The target was a bacterial Hpt protein, a type of histidine phosphotransfer module used in two-component signalling. The binder was an antibody Fv, with each chain numbered sequentially rather than by an antibody scheme.

Target sequence: MMKLPLIDWEKCVELVSGNKDLAKNLLDLFFHHLPLSHNDITSAYDKKDFKRLSDQLHKLYGACCYCAVPTLTQAINQLSEAIKTKQDMMLEKLFQNLNQEIEAVKREYGKWSEEVL

Starting design: VH: EVKLVESGGGLVKPGGSLKLSCAASGFDLEYSIMSWVRQTPEKRLEWVATIFALYDIVYSLDSVKGRFTFFRDNARNTLYLQMSSLRSEDTAMYFCSRRDGPSGFEYWGQGTLVTVSS VL: DVLMTQTPLSLPVGLGDQASISCRSSQSLQHSDNKDFLEWYLQKPGQSPKLLIYKASKRFSGVPDRFSGSGSGTDFTLKISRVEAEDLGVYYCFQGLGTPSTFGGGTKLEIK

Computed backbone of the complex, before any changes:
Amino acid sequence: MMKLPLIDWEKCVELVSGNKDLAKNLLDLFFHHLPLSHNDITSAYDKKDFKRLSDQLHKLYGACCYCAVPTLTQAINQLSEAIKTKQDMMLEKLFQNLNQEIEAVKREYGKWSEEVL
Amino acid sequence: EVKLVESGGGLVKPGGSLKLSCAASGFDLEYSIMSWVRQTPEKRLEWVATIFALYDIVYSLDSVKGRFTFFRDNARNTLYLQMSSLRSEDTAMYFCSRRDGPSGFEYWGQGTLVTVSS
Amino acid sequence: DVLMTQTPLSLPVGLGDQASISCRSSQSLQHSDNKDFLEWYLQKPGQSPKLLIYKASKRFSGVPDRFSGSGSGTDFTLKISRVEAEDLGVYYCFQGLGTPSTFGGGTKLEIK
Repeated sequence: MMKLPLIDWEKCVELVSGNKDLAKNLLDLFFHHLPLSHNDITSAYDKKDFKRLSDQLHKLYGACCYCAVPTLTQAINQLSEAIKTKQDMMLEKLFQNLNQEIEAVKREYGKWSEEVL
Repeated sequence: EVKLVESGGGLVKPGGSLKLSCAASGFDLEYSIMSWVRQTPEKRLEWVATIFALYDIVYSLDSVKGRFTFFRDNARNTLYLQMSSLRSEDTAMYFCSRRDGPSGFEYWGQGTLVTVSS
Repeated sequence: DVLMTQTPLSLPVGLGDQASISCRSSQSLQHSDNKDFLEWYLQKPGQSPKLLIYKASKRFSGVPDRFSGSGSGTDFTLKISRVEAEDLGVYYCFQGLGTPSTFGGGTKLEIK
């Protein structure tokens, strides 16, 4: 019914008790580091290093705790759960969905920063 | 149980230095947004700084920039405030507090007293 | 900087009386419709400050319902419907929307 936003600015500000300067800085830093996190996740997945993959997903999830990116957060959680419960048949689909969500939030951030800033 | 304990306060002459500690338990300081708030002898509360250790983000009062530096030891789960070039107006009870989530300063330590006097 | 002005500076009351404390900000604290980021704190003698109200009107966990916050934009009020001895101390309003974050000057609630 309701679509979740790619970036939820109102929630970003709420997560830091109304501090807009901090919310903006955290969002900018998240997107600055996101490509490196994505590369690390992809490398771990391609090497089938699921321990490292889980560690990298946990780090990215932690960064999402202060940047409200709900559809990306959902994708991270789905892949993490599939790894923990050994749902091997789901891993490729969930990994590709994670890649799609990462690209989607990056595109939204580009538009958002031009319009909001 | 979340707990914050400040220490390191004392009496120091103007121009002197002190290092304050904020020891945290019940949560990981590395992933938390922490603040220092001080209370003057006149009982005014003054925000001093906000720190997010994960990204080395520091916001602080202009009046303390260059004199106060903030760092942490994640292994000890402790936030530090190094004060230098202290002035009489820095005399205060210094509190650390966790400030993340929607509600504000939920957790406070007991404070540590810094007195800057000739 | 956002200036936070509290009135009165001292508020003598009898136990059981209603008390009302005002906080005015020099800039709007409204982030979005019906979301004002204004907090109220109580500091009892010899204690650290404690959060009472956040987002102008929401009581923090464990705060008695005799405390209520209201207002929006630049004008905010904290009310205590029936003052008890445990309510005595200094009340502060706070904003963290801008940098620097700022507190009001405090209102001392005391027995007359």

The site was mostly helical. It comprised an acidic patch at Glu10 and Glu14, a loop from Ser17 to Asn19, and a largely hydrophobic surface around Val16, Leu22, Leu26, Leu29 and Tyr66, extending to His58 and Gly62. Below, antibody residues are marked heavy or light, and unmarked residues belong to the target. All structures were computed, and each change in binding reflects how a predictive model rated the interface, not a measurement.

## Variant 1: heavy F52W and Y55N

Both replacements lay in CDR-H2. Heavy Phe52 had packed against Leu26 and Tyr66, and heavy Tyr55 against Leu26, Leu29 and His33. The pair was predicted to impair binding severely, and the starting sequence remained the working design.

The variant could not be placed reliably on the target. Tryptophan may have been too bulky, or asparagine too small and polar for the leucines, but their effects could not be separated.

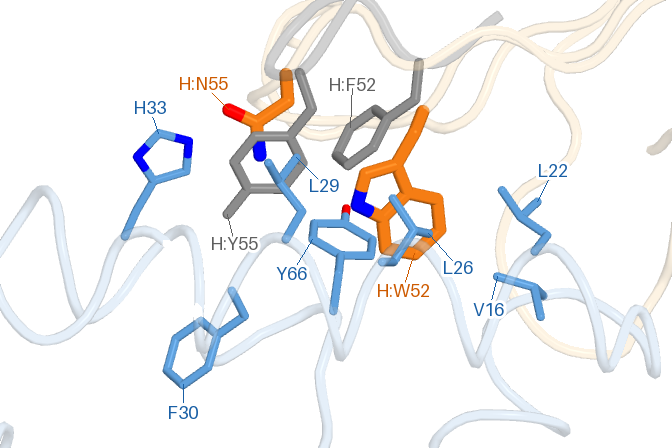
Heavy F52W and Y55N near Leu26, Leu29, His33 and Tyr66, with old side chains in gray, new ones in orange and target residues in blue. The close-ups each come from a single predicted structure, whose polar contacts are dashed; the text counts only contacts that most of the models share.

## Variant 2: heavy Y59N and D100Y

Heavy Tyr59, in CDR-H2, had rested on Leu22 and hydrogen-bonded to Asn25, while heavy Asp100, in CDR-H3, had no consistent target contact. Together the replacements were predicted to impair binding, and neither was kept.

No dependable binding geometry emerged. Asparagine probably lacked the reach and surface of the tyrosine it replaced, although the new ring in CDR-H3 could also have been responsible.

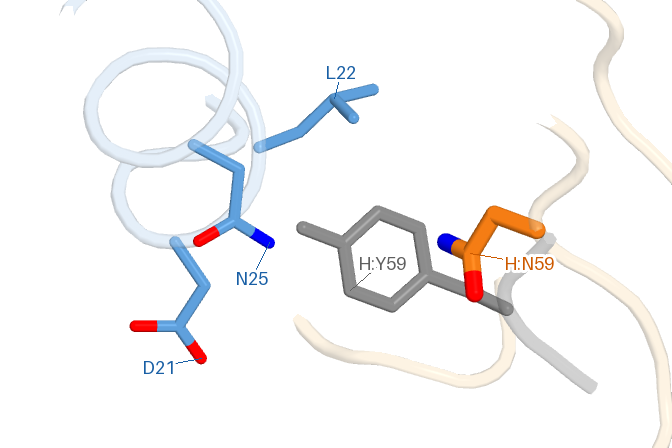
Heavy Y59N beside Asp21, Leu22 and Asn25.

## Variant 3: heavy I33F

Heavy Ile33, in CDR-H1, had packed only against Tyr66. Phenylalanine here was predicted to improve binding and entered the working design.

The ring kept Tyr66 and also reached Leu15, Val16 and Leu26, while the backbone of heavy Ser32 gained a hydrogen bond to Tyr66. The larger side chain apparently filled hydrophobic space that isoleucine had left open.

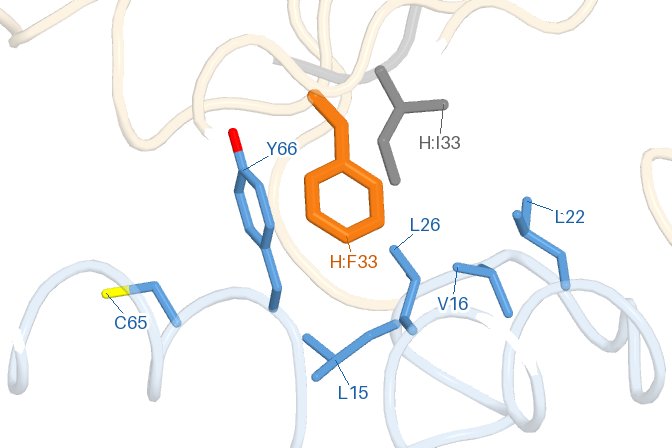
Heavy I33F among Leu15, Val16, Leu26 and Tyr66.

## Variant 4: heavy F33V

Valine was next placed at the same position, where heavy Phe33 touched Leu15, Val16, Leu26 and Tyr66. This was predicted to impair binding, so phenylalanine stayed.

Valine contacted only Tyr66, as isoleucine had. Heavy Pro102 also left Glu14, and light Thr99 lost a hydrogen bond to Asn19, though light Gly96 gained a main-chain bond to that residue. The results suggested that short, branched side chains could not span this hydrophobic patch.

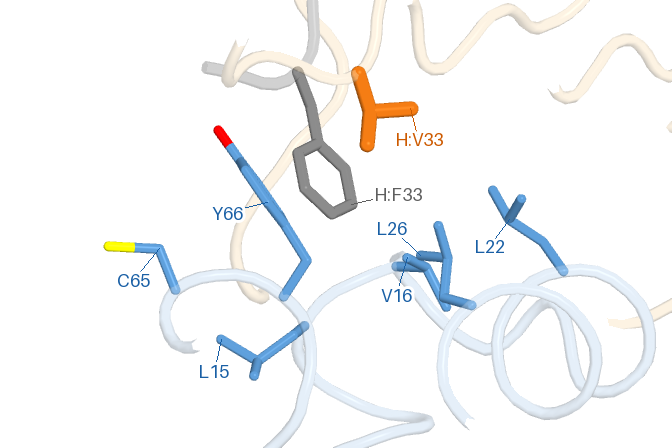
Heavy F33V with Leu15, Val16, Leu26 and Tyr66.

## Variant 5: heavy Y59F

This replacement removed only the hydroxyl of heavy Tyr59, which packed on Leu22 and hydrogen-bonded to Asn25. It was predicted to impair binding sharply and was discarded.

The modelled complex was too uncertain to assign contacts. Phenylalanine cannot form the side-chain bond to Asn25, which may explain the loss. With the earlier asparagine variant, this hinted that the position needed a polar group held at the far end of a ring.

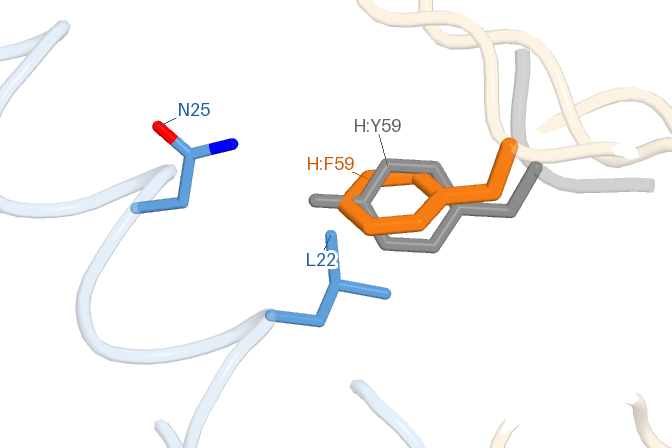
Heavy Y59F next to Leu22 and Asn25.

## Variant 6: heavy D28N and light F37H

Heavy Asp28, in CDR-H1, had only grazed His58, whereas light Phe37, in CDR-L1, had lain across Glu14, Ser17 and Gly18. The combination was predicted to impair binding greatly, leaving the working design unchanged.

The antibody's position was again uncertain. The smaller, more polar histidine seemed the likelier cause, given how closely phenylalanine had covered the target loop, but neither replacement was tested alone.

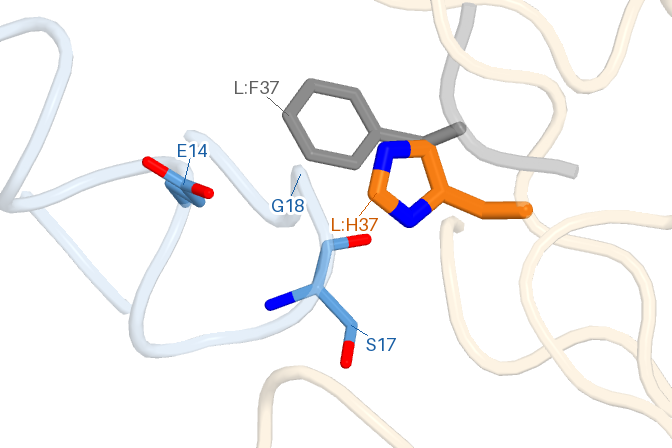
Light F37H facing Glu14, Ser17 and Gly18.

## Variant 7: light T99E

Light Thr99, in CDR-L3, had formed a hydrogen bond with Asn19. Glutamate in its place was predicted to impair binding heavily and was not retained.

No trustworthy arrangement of the complex was obtained. A longer, charged side chain may have been unable to reproduce the short-range hydroxyl bond, and would have been costly to bury against the loop.

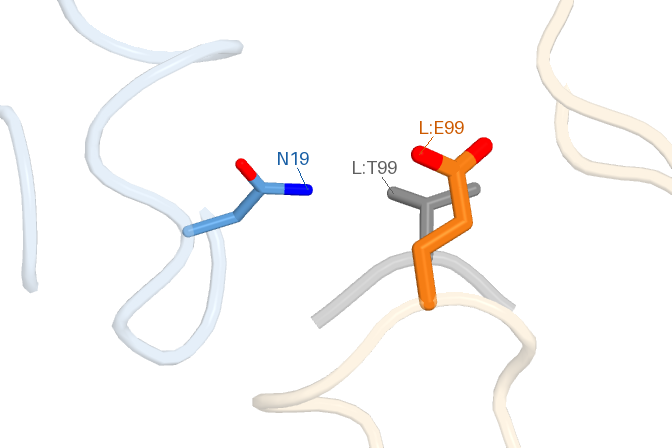
Light T99E beside Asn19.

## Variant 8: light G96S

Light Gly96, also in CDR-L3, had made only faint contact with Val16, Ser17 and Asn19. The change to serine was predicted to impair binding, and glycine was kept.

Serine hydrogen-bonded to the backbone of Ser17, but heavy Tyr31 lost its packing on His58 and heavy Pro102 its packing on Glu14. Even a small side chain here may have shifted the antibody enough to cost more than the new bond supplied.

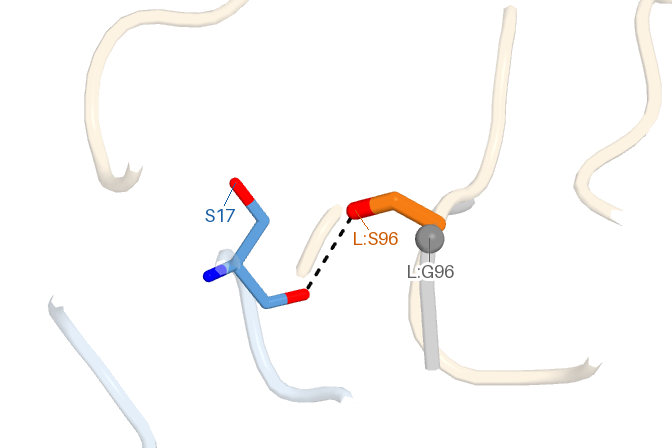
Light G96S beside Ser17.

## Variant 9: heavy Y31F

Heavy Tyr31, in CDR-H1, had packed against His58 and Gly62. Removing its hydroxyl was predicted to improve binding, and the replacement was carried forward.

Phenylalanine touched the same residues, and the backbone bond from heavy Ser32 to Tyr66 disappeared, so the contacts did not explain the gain. Possibly the hydroxyl had been partly buried without a good partner.

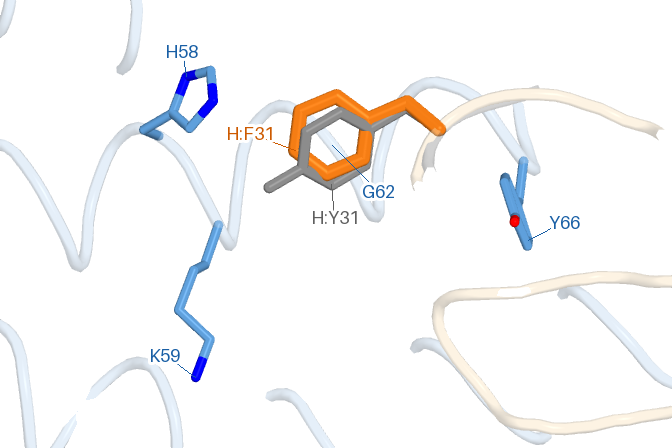
Heavy Y31F near His58, Lys59, Gly62 and Tyr66.

## Variant 10: heavy I57V and light L97Q

In the working design, heavy Ile57 of CDR-H2 packed on Leu29, and light Leu97 of CDR-L3 on Gly18. Replacing both was predicted to improve binding, and both were adopted.

Valine only brushed Leu29. Glutamine kept the Gly18 contact, and its backbone formed a hydrogen bond with that of Ser17. A polar side chain may have suited the target loop better, but the new bond did not involve that side chain, and neither replacement could be credited individually.

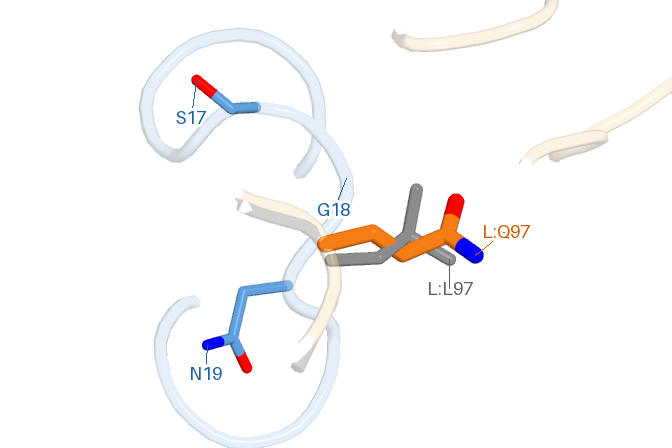
Light L97Q against Ser17, Gly18 and Asn19.

## Variant 11: heavy R99H

Heavy Arg99, in CDR-H3, had hydrogen-bonded to Ser17. Histidine was predicted to impair binding, so arginine remained.

The bond to Ser17 survived, but heavy Phe33 no longer packed on Leu26. That bond alone was therefore unlikely to be enough, and the shorter, mostly uncharged histidine may have altered how the neighbouring CDR-H1 sat on the target.

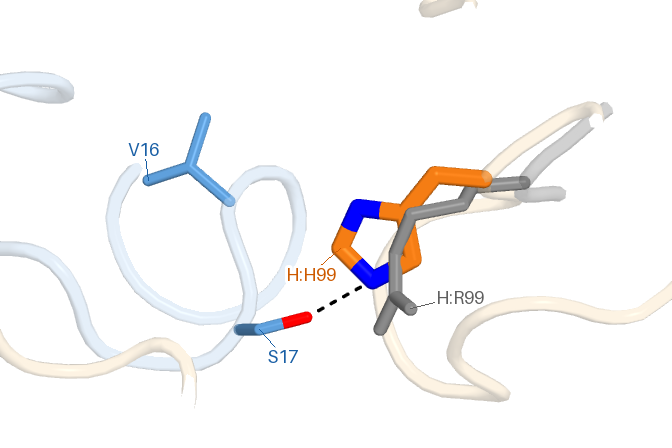
Heavy R99H near Val16 and Ser17.

## Variant 12: heavy Y55M

At this stage heavy Tyr55 contacted Leu29, His33 and Tyr66. Its replacement by methionine was predicted to impair binding and was set aside.

Methionine packed on Leu26, Leu29 and Phe30 but lost His33 and Tyr66, while heavy Leu54 gained contact with Gly62. Hydrophobic contact alone seemed insufficient, and a rigid aromatic ring probably suited the histidine and tyrosine here better than a flexible chain.

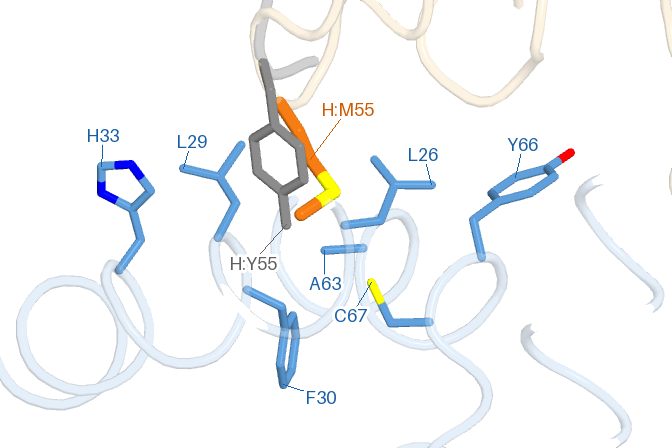
Heavy Y55M among Leu26, Leu29, Phe30, His33 and Tyr66.

## Variant 13: heavy F52I

Heavy Phe52 now packed against Val16, Leu22, Leu26 and Tyr66. Isoleucine was predicted to improve binding and became part of the working design.

It retained only Leu26 and Tyr66, while light His31 gained packing on Glu10. With heavy Phe33 already reaching into the same patch, a smaller residue may have relieved crowding and let the antibody settle. That reading was consistent with the earlier result for the variant containing the larger tryptophan.

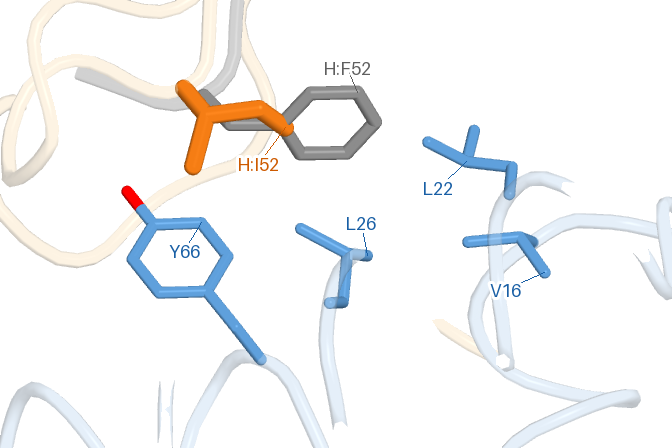
Heavy F52I with Val16, Leu22, Leu26 and Tyr66.

## Variant 14: heavy R99K

Lysine was substituted for heavy Arg99, which was hydrogen-bonded to Ser17. Binding was predicted to remain essentially unchanged, and the working design kept arginine.

Lysine preserved the bond and also packed on Leu15 and Val16. Light His31 gained contact with Lys20, light Glu39 bonded to Ser17, and light Gln97 recovered its backbone bond to Ser17, which had lapsed in the working design. These additions brought no net benefit. The contrast with histidine suggested that length or positive charge mattered here.

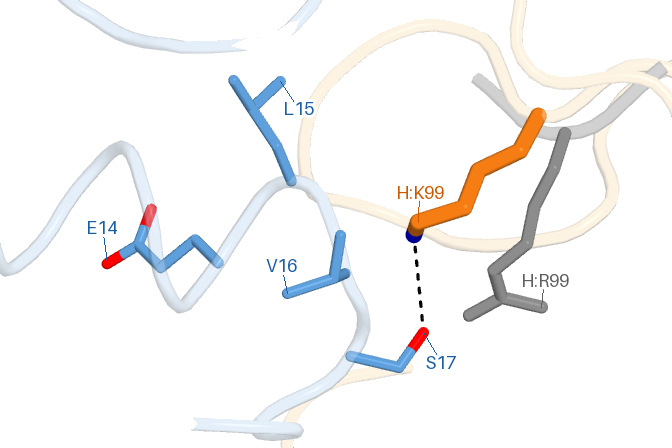
Heavy R99K near Glu14, Leu15, Val16 and Ser17.

## Variant 15: heavy L29I

Heavy Leu29, in CDR-H1, had only marginal contact with Tyr66. Exchanging it for isoleucine was predicted to make little difference to binding, and leucine was retained.

Isoleucine was just as peripheral to Tyr66. The side chain probably contributed too little to the interface for a change in branching to matter.

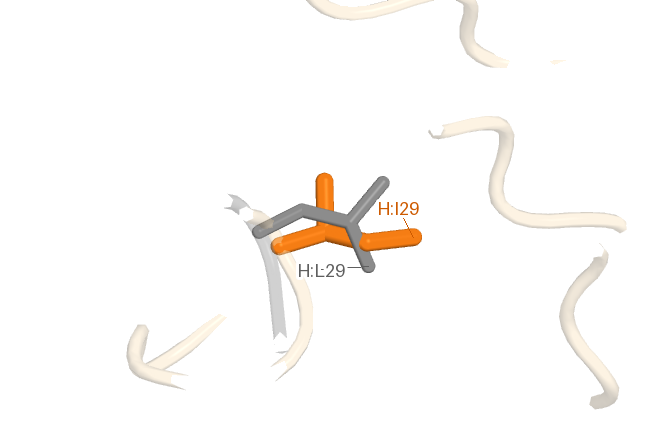
Heavy L29I, with no target residue close enough to be drawn.

## Variant 16: heavy I52F and P102I

Heavy Ile52 had packed on Leu26 and Tyr66, and heavy Pro102, in CDR-H3, on Glu14. Restoring phenylalanine while replacing the proline was predicted to impair binding, and neither replacement was kept.

Phenylalanine added Leu22, and the backbones of heavy Ala53 and heavy Leu54 bonded to Tyr66. However, heavy Ile102 only skimmed Lys11, Glu14 and Leu15, heavy Phe33 lost Leu26, and light Lys55 lost its packing on Glu14. Renewed crowding between the rings was plausible, as was a less rigid CDR-H3, and the variant did not distinguish them.

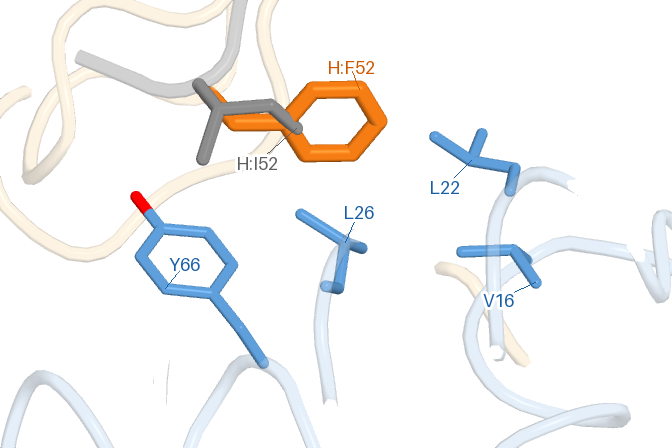
Heavy I52F with Val16, Leu22, Leu26 and Tyr66.

## The final design and the target's preferences

The best design overall was variant 13, carrying heavy Y31F, I33F, F52I and I57V and light L97Q. It was predicted to bind far better than the starting design, and its interface was modelled with confidence.

Final design: VH: EVKLVESGGGLVKPGGSLKLSCAASGFDLEFSFMSWVRQTPEKRLEWVATIIALYDVVYSLDSVKGRFTFFRDNARNTLYLQMSSLRSEDTAMYFCSRRDGPSGFEYWGQGTLVTVSS VL: DVLMTQTPLSLPVGLGDQASISCRSSQSLQHSDNKDFLEWYLQKPGQSPKLLIYKASKRFSGVPDRFSGSGSGTDFTLKISRVEAEDLGVYYCFQGQGTPSTFGGGTKLEIK

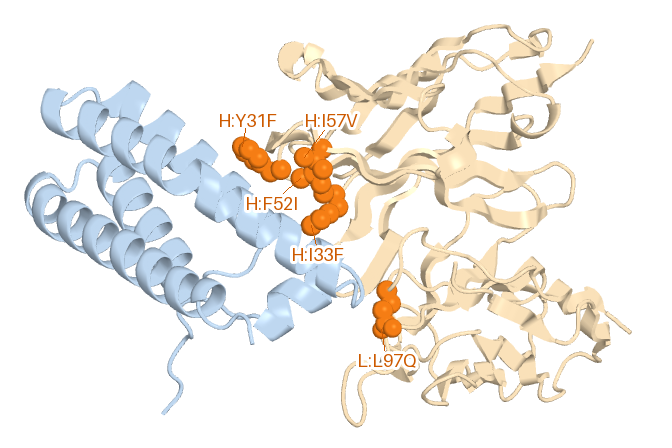
The whole final complex, with the target in pale blue, the binder in pale orange and side chains that differ from the start as orange spheres.

On the hydrophobic surface, the predictions favored a large ring at heavy position 33, covering Val16, Leu26 and Tyr66, paired with a smaller aliphatic residue at heavy 52. Tyr66 was further held by heavy Leu54 and by backbone hydrogen bonds from heavy Glu30 and heavy Ser32. Phenylalanine was preferred at heavy 31, over His58 and Gly62, and tyrosine at heavy 55, against Leu29 and His33. Tyrosine was also favored at heavy 59, on Leu22, although its bond to Asn25 was absent from the final model.

At the target loop, the predictions favored a long basic residue at heavy 99 for Ser17, threonine at light 99 for Asn19, and glycine at light 96. Light Phe37 and light Gln97 covered Gly18. The acidic patch was met by salt bridges from light Lys35 and light Lys55, a hydrogen bond from light His31 and packing from heavy Pro102, though none of these was varied alone.

The predictions argued against shrinking heavy 33, removing the ring at heavy 55 or the hydroxyl at heavy 59, adding a side chain at light 96, and placing glutamate beside Asn19. Additional contacts did not reliably help, particularly when packing elsewhere was lost.